Student: The site on this target, the NadR/Ttd14 AAA domain-containing protein from Myrnavirus, mixes greasy and charged side chains on helices with a strand whose backbone offers hydrogen bonds. How does a nanobody satisfy both?

The target sequence is: MTLVKVALTGTHGVGKTFIVDNVAALALNEGWQVNIVYSPTRRVKKLGAAYGMKNNMDGDWHFQWHVMSQTQLRAWEAEEYLTEFSSAPDAPKLIIGDRCLWDPCAYTADLLHRIAATSIASADAHRRKNLLEDVYRLGHLTASTDTFWDRVFFKPHHPDHLTPDPDRLDDRDYQLAVEKRFEEILEGRDVGRLDIDRNVAVDELWKWISDQAS

The starting nanobody is: QVQLQESGGGLVQAGSSLRLACAATGSGYIITVMGWYRQAPGKQRGMVAIILDSGDANYADSVKGRFTISRDNAKNTVYLQMNSLKPEDTATYYCHAVAYDPNLPVDLQTAYWGQGTQVTVSS

This is the structural model for those sequences.
Amino acid sequence: MTLVKVALTGTHGVGKTFIVDNVAALALNEGWQVNIVYSPTRRVKKLGAAYGMKNNMDGDWHFQWHVMSQTQLRAWEAEEYLTEFSSAPDAPKLIIGDRCLWDPCAYTADLLHRIAATSIASADAHRRKNLLEDVYRLGHLTASTDTFWDRVFFKPHHPDHLTPDPDRLDDRDYQLAVEKRFEEILEGRDVGRLDIDRNVAVDELWKWISDQAS
Amino acid sequence: QVQLQESGGGLVQAGSSLRLACAATGSGYIITVMGWYRQAPGKQRGMVAIILDSGDANYADSVKGRFTISRDNAKNTVYLQMNSLKPEDTATYYCHAVAYDPNLPVDLQTAYWGQGTQVTVSS
């Protein structure tokens, strides 16, 4: 039984979901069974808001903790389902993660970076910073020792797909700031780097995956 | 289960246009990708065009600039506008969808295929 497990990591707006959905379609056409582990971020935001979790710009450590926990659990569930309950036990199997544990690590690192740039110190601000540091440390340790993925791929931003908005500099600055945290966290690690062109990245990723089956 | 119904095929002269349509029916599924594949006699089935629910599309090199895929998410219908048809476009065209059941604990991707519609382009 062939089982290939890959995850895409990188800042928002770089085309990870486009790549994931296209590769899944290619694999299905070649007779693979495919599970996609979609990012839990939107669901954590939606359900957290409904149950009173604050979703504010101050960097909610509670939100990051949920994202980290759900990211790993959903990846484990995807493998369990494909290996234990597959309707095609002899077919090659693919698990694609749309994000992995490096993603909440990078976003938490960006929150910590923003807090460090603030000159105002209060007991409440220190407590919030300490909680984010604890979440980051646990997430980073877990990601560093995780052996679930056969390969993690980083998708860099494409400069031509960033349209400047003079009235909304924060969104562009935010994307690039988070990408800088990814570059820092992933430096020296055995992580694949995909092409900036998402269509080329689809072909690169599918070639790598299909080569594992031969 | 998702069921796909194609329409719009036929026999046309080279240089003509055709528009294919494919409607997806079924409940309880999320359709992430829709598209068209084609198979000519003696050849393997190949991708023609696919489109995500975002509207992002991907085309085979042989049809870029001539074919346009579009999607009506409210009707779960995909369209393929085929312009400047050539005899080498002659094939059976199959509607394709990728979907998953959101009620399962995992996002298992399943491919669905239509029965096919014949497009014949005479010289």

Tutor: Its CDR3 pairs with the target's strand around Val34 to Ile36, while CDR2 and framework residues lie against the helix bearing Phe18 and Asn29. All structures and binding effects here are computed, with no experimental measurements behind them. Numbering is sequential along each chain, rather than by an antibody scheme. Each mutant is compared with the parent, the best design so far.

Student: Substitutions are always in the binder, then. In CDR3, Gln109 makes a backbone hydrogen bond with the target's Val34 and rests against Val34 and Ile36. What does Gln109Phe do?

Tutor: It scores far below the parent, and no reliable complex is predicted. The neighbours are hydrophobic, but a rigid ring may be too bulky to sit there while the backbones pair.

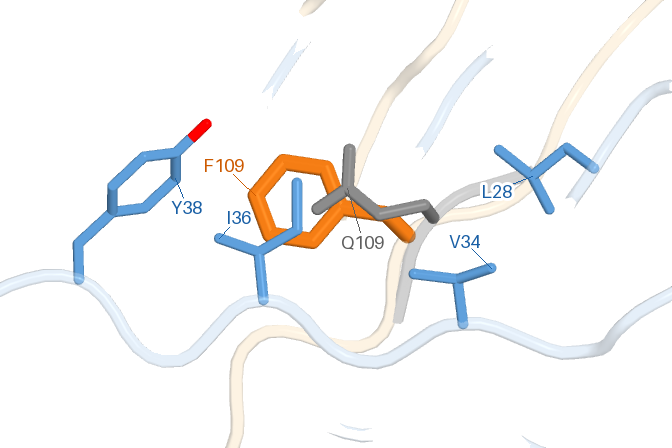
Gln109Phe near Leu28, Val34 and Ile36, with the old side chain gray, the new one orange and target residues blue. The close-ups each come from a single predicted structure, whose polar contacts are dashed; some don't hold up in repeat predictions, and the text doesn't count them.

Student: Next door, Leu108 hydrogen-bonds through its backbone to the target's Asn35. How about Leu108Pro/Gln109Val?

Tutor: The pair is predicted to be strongly deleterious, leaving the binder's position uncertain. Proline lacks an amide hydrogen and restricts the backbone, which could upset strand pairing, but this mutant cannot separate the substitutions.

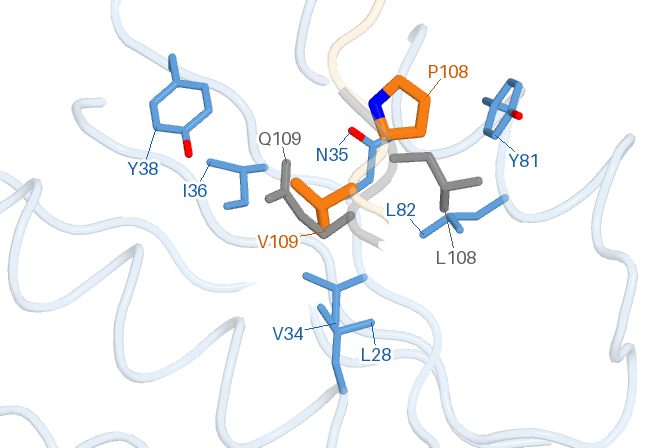
Leu108Pro/Gln109Val beside the target's Val34, Asn35, Ile36 and Tyr81.

Student: Asp56 in CDR2 contacts the target's Phe18 and forms a salt bridge with its Arg198. What if Asp56Tyr/Leu108Gln changes both loops?

Tutor: Expect a much weaker binder, with no dependable binding mode. Tyrosine cannot form that salt bridge, and glutamine makes position 108 polar. Either could matter.

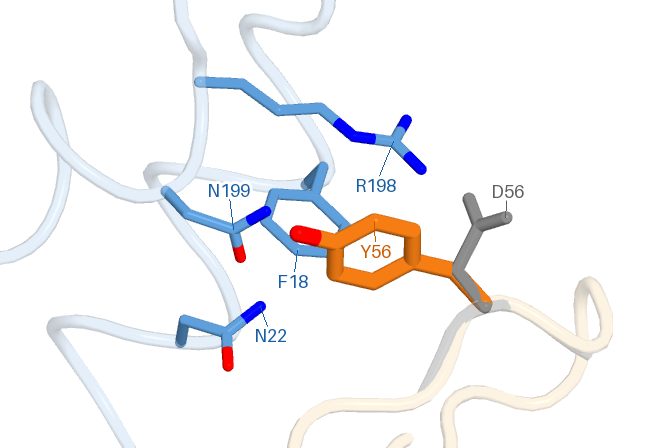
Asp56Tyr laid onto the earlier design's pose, near the target's Phe18 and Arg198.

Student: In CDR3, Leu104 grazes the target's Tyr81. Asp107 pairs its backbone with Ile36, leans on Tyr38 and forms a salt bridge with Arg74. And Leu104Asp/Asp107Leu?

Tutor: This mutant scores well below the parent and has no settled placement. Moving the acid along the loop might disturb its shape or its fit, though neither substitution can be singled out.

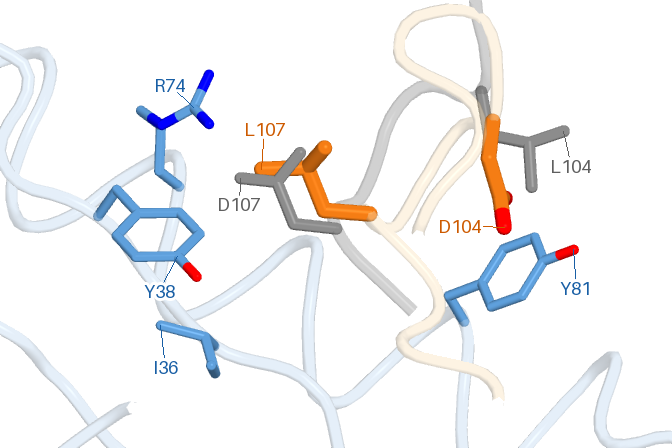
Leu104Asp/Asp107Leu laid onto the earlier design's pose, with the target's Ile36, Tyr38, Arg74 and Tyr81.

Student: Leu52 in CDR2 sits against the target's Phe18 and Asp21. How does Leu52Asn fare?

Tutor: It is predicted to be neutral, and the parent stays. Asn52 only brushes those residues, while the binder's Asn58 fits closer against the target's Asn22. Leucine's contacts seem dispensable, or else are compensated.

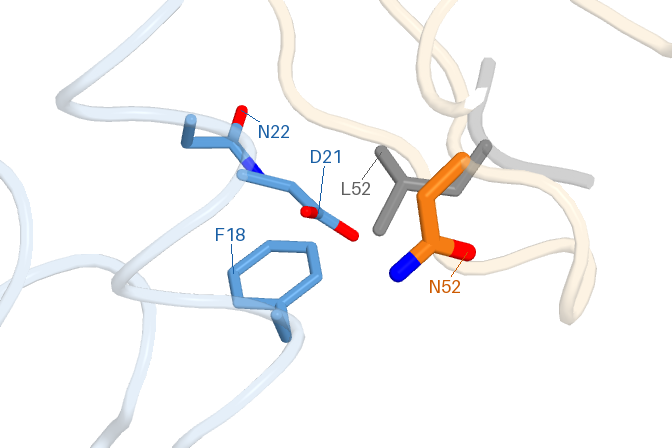
Leu52Asn beside the target's Phe18, Asp21 and Asn22.

Student: Thr32 in CDR1 lightly touches the target's Asp21 and Tyr38. What about Thr32Ser/Gln109Lys, which also replaces the glutamine against Val34 and Ile36?

Tutor: That is expected to be a far weaker binder, and its orientation is unresolved. A charge among hydrophobic side chains is a plausible cost, but the serine's share is unknown.

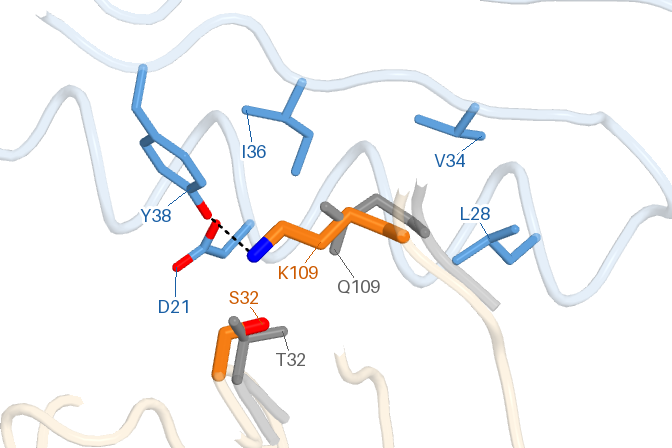
Thr32Ser/Gln109Lys with the target's Asp21, Leu28, Val34, Ile36 and Tyr38.

Student: Leu108Tyr/Gln109Tyr puts rings at the positions bonded to the target's Asn35 and Val34. What happens?

Tutor: It scores far below the parent, without a trustworthy complex. A ring at 109 may again crowd the strand, which leaves the effect of Tyr108 open.

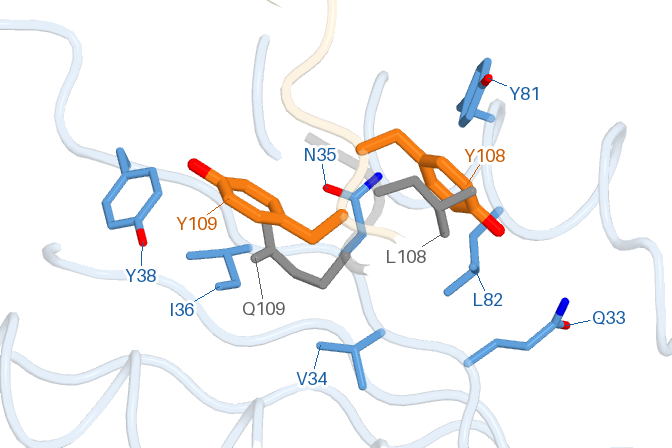
Leu108Tyr/Gln109Tyr along the target's Gln33 to Ile36, near Tyr81 and Leu82.

Student: Take Asp107Pro, at the residue that meets the target's Ile36, Tyr38 and Arg74.

Tutor: It is predicted to be deleterious. Pro107 loses those contacts and makes a backbone hydrogen bond to Asn35 instead, while the binder's Val106 shifts from Asn35 toward Ala78. Proline cannot donate a backbone hydrogen bond, which probably explains the broken pairing with Ile36.

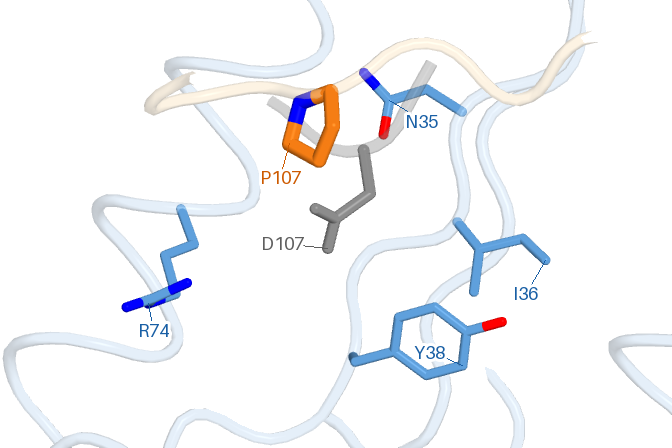
Asp107Pro with the target's Asn35, Ile36, Tyr38 and Arg74.

Student: And Asp56Tyr by itself, replacing the partner of the target's Phe18 and Arg198?

Tutor: Alone, it still scores far below the parent, and no convincing complex emerges. So it could account for the earlier result with Leu108Gln. The likely causes are the missing salt bridge, the added bulk, or both.

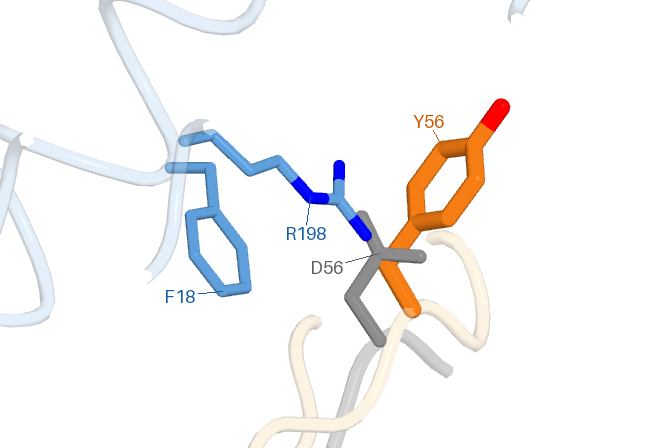
Asp56Tyr near the target's Phe18 and Arg198.

Student: Asp107Arg reverses the charge that faces the target's Arg74, beside Ile36 and Tyr38. What is the prediction?

Tutor: It is beneficial in the prediction, and becomes the parent. Arg107 gives up the salt bridge but keeps the Ile36 backbone bond and the Tyr38 contact. Elsewhere, the binder's framework Arg45 gains a hydrogen bond to the target's Asn29, and its Tyr100 leaves Tyr38. The binder may settle differently overall, but the local contacts don't explain the gain.

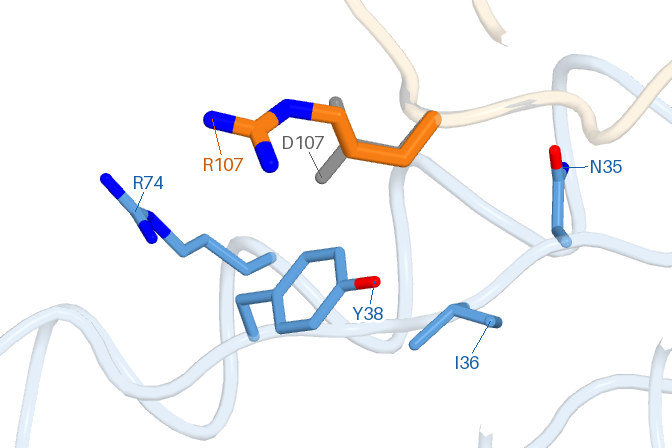
Asp107Arg with the target's Asn35, Ile36, Tyr38 and Arg74.

Student: With Arg107 in place, what does Leu108Phe do to the residue whose backbone bonds to the target's Asn35?

Tutor: It is expected to make a much weaker binder, with no clear docking arrangement. Perhaps the loop, as it sits in this parent, cannot accommodate the ring.

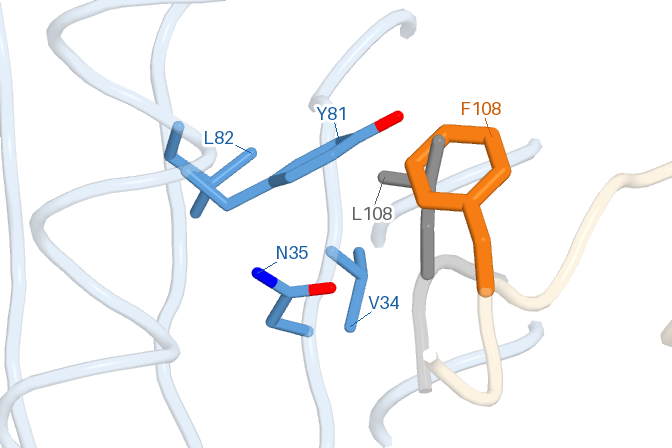
Leu108Phe laid onto the earlier design's pose, near the target's Val34, Asn35, Tyr81 and Leu82.

Student: Ala111, late in CDR3, rests on the target's Leu28. How about Ala111Gly?

Tutor: It scores above the parent and is carried forward. Gly111 hardly reaches Leu28, but the framework engages further: Tyr37 hydrogen-bonds to the backbone of the target's Ala25, and Met47 meets its Leu26. The backbone bond to Asn35 passes from Leu108 to Arg107, and the binder's Ile50 loses contact with Asn22. Removing the methyl group may give the binder room or flexibility to reseat on the helix.

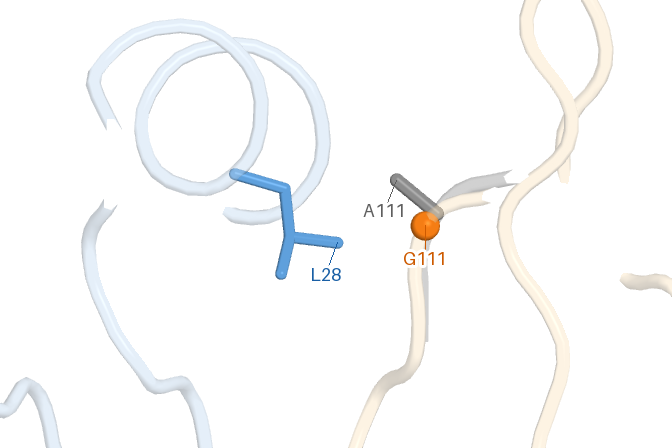
Ala111Gly beside the target's Leu28.

Student: Back to Leu52, against the target's Phe18 and Asp21. What of Leu52Phe?

Tutor: The prediction is strongly deleterious, and the binder finds no definite position. Since asparagine is tolerated here, size seems a tighter constraint than hydrophobicity.

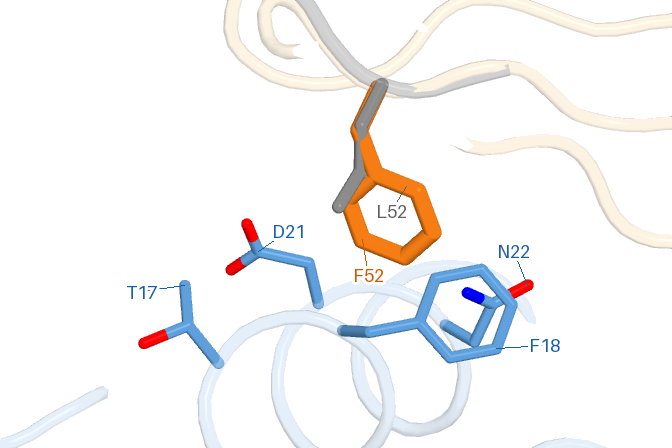
Leu52Phe laid onto the earlier design's pose, among the target's Thr17, Phe18, Asp21 and Asn22.

Student: Asn58 in CDR2 touches the target's Phe18 and Asn22 and hydrogen-bonds to the latter. And Asn58Asp?

Tutor: It scores far below the parent, with no credible complex. Aspartate has nearly the same shape, but its side chain cannot donate a hydrogen bond, and its charge may be costly to bury beside Phe18.

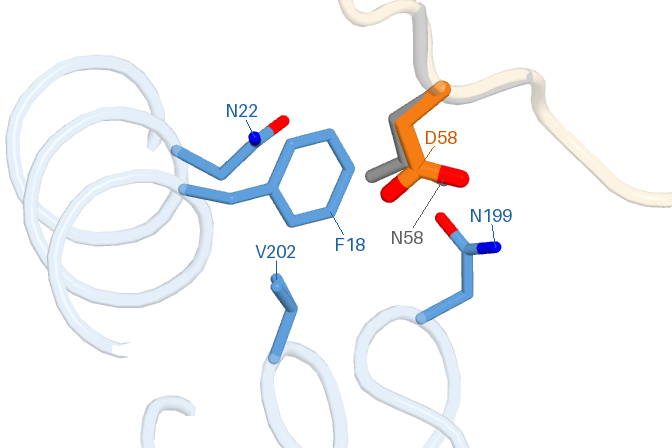
Asn58Asp laid onto the earlier design's pose, near the target's Phe18, Asn22, Asn199 and Val202.

Student: Leu52Phe/Arg107Asp alters the leucine by the target's Phe18 and the arginine along Asn35, Ile36 and Tyr38. How does it compare?

Tutor: It is expected to be a far weaker binder, again without a reliable placement. Phe52 alone does likewise, so we learn only that restoring the aspartate does not rescue it.

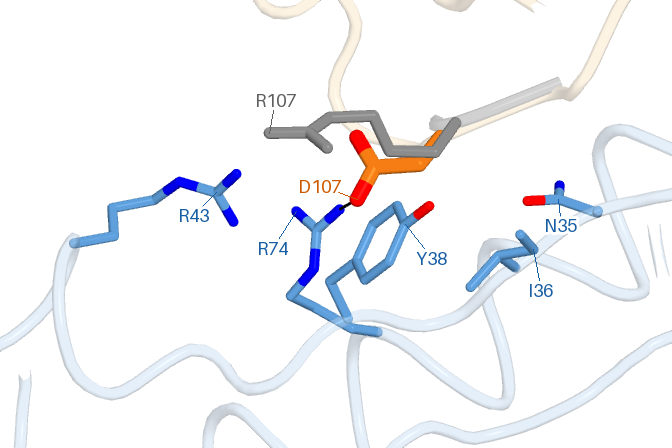
Arg107Asp with the target's Asn35, Ile36, Tyr38, Arg43 and Arg74.

Student: Leu108 now only skims the target's Val34, Asn35, Tyr81 and Leu82, while Gln109 still pairs with Val34 and touches Ile36. What about Leu108Phe/Gln109Val?

Tutor: Together they are predicted to be beneficial, and this becomes the parent. Phe108 nestles against Gln33, Asn35, Tyr81 and Leu82 and takes over the Asn35 backbone bond from Arg107. Val109 keeps the Val34 pairing and contacts Leu28, Val34 and Ile36. Arg107 also leans on Ile36, while Val106 leaves Asn35.

Valine is compact, hydrophobic and suited to strands, so it may position the ring. Phe108 alone scores far below an earlier parent, so Val109, Gly111 or both probably make the difference. No mutant isolates the valine.

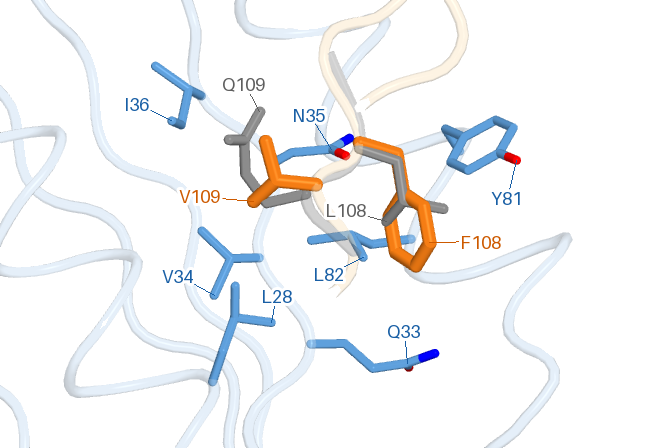
Leu108Phe/Gln109Val with the target's Leu28, Gln33 to Ile36, Tyr81 and Leu82.

Student: Arg107 pairs with the target's Ile36 and lies against Ile36 and Tyr38. What does Arg107Asn do?

Tutor: It scores far below the parent. Asn107 keeps the same contacts, and the only loss is some distant packing of the binder's Asn58 against the target's Asn22. Arginine's length or charge may matter, but the contacts don't account for so large a drop.

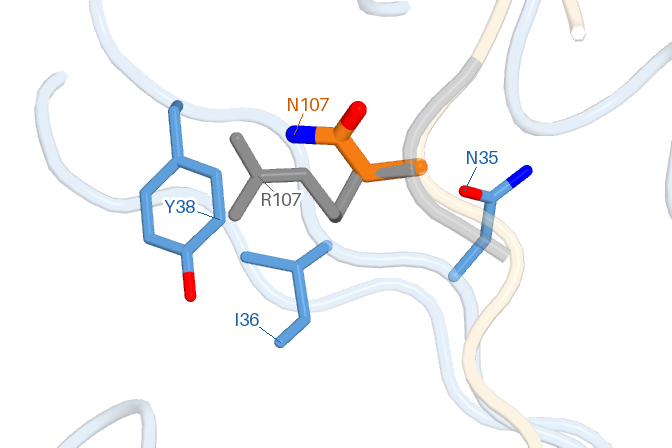
Arg107Asn beside the target's Asn35, Ile36 and Tyr38.

Student: And Leu104Phe, where leucine just grazes the target's Tyr81?

Tutor: It is predicted to be strongly deleterious. Phe104 finds no lasting contact with the target, and packing is lost between Asn58 and the target's Asn22, Arg107 and Ile36, and Phe108 and Gln33. The ring may disturb the loop and loosen the wider interface.

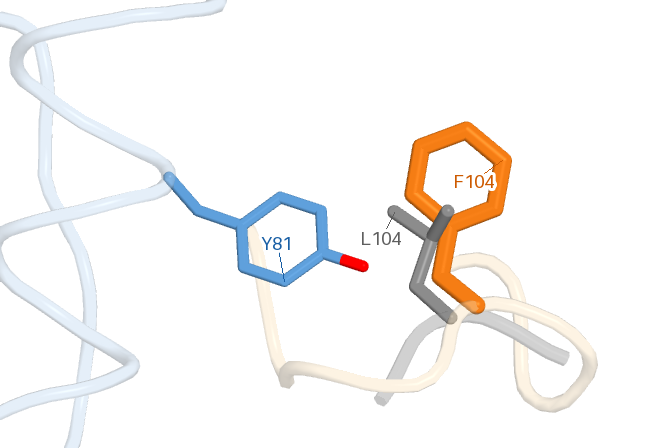
Leu104Phe near the target's Tyr81.

Student: Which design comes out best overall?

Tutor: The one carrying Asp107Arg/Leu108Phe/Gln109Val/Ala111Gly, all in CDR3. It scores far above the starting nanobody, and its interface is predicted with confidence.

Its sequence is: QVQLQESGGGLVQAGSSLRLACAATGSGYIITVMGWYRQAPGKQRGMVAIILDSGDANYADSVKGRFTISRDNAKNTVYLQMNSLKPEDTATYYCHAVAYDPNLPVRFVTGYWGQGTQVTVSS

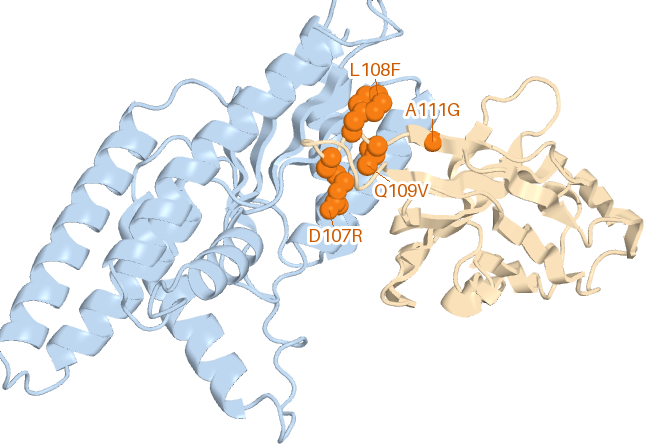
The final complex, with the target pale blue, the binder pale orange and side chains that differ from the start as orange spheres.

Student: So what does this target want from a binder?

Tutor: The predictions favor a CDR3 whose backbone hydrogen-bonds along the target's Val34 to Ile36. They prefer arginine at 107 beside Tyr38, phenylalanine at 108 against Tyr81 and Leu82, compact valine at 109 by Leu28, and glycine at 111. The phenylalanine is favored only in that company.

On the helices, they favor keeping the binder's Asp56 for the target's Arg198, the neutral amide of Asn58 for Asn22, and a modest side chain, leucine or asparagine, at 52. Framework Tyr37, Arg45 and Trp113 meet the target's Asn29, and Met47 meets Leu26, although no mutant tests these positions.

The predictions argue against aromatic rings at 52, 56, 104 and 109, an acid at 58, and proline or asparagine at 107. They also warn against judging a substitution by its own contacts alone, since its effect can depend on its neighbours and reach across the interface.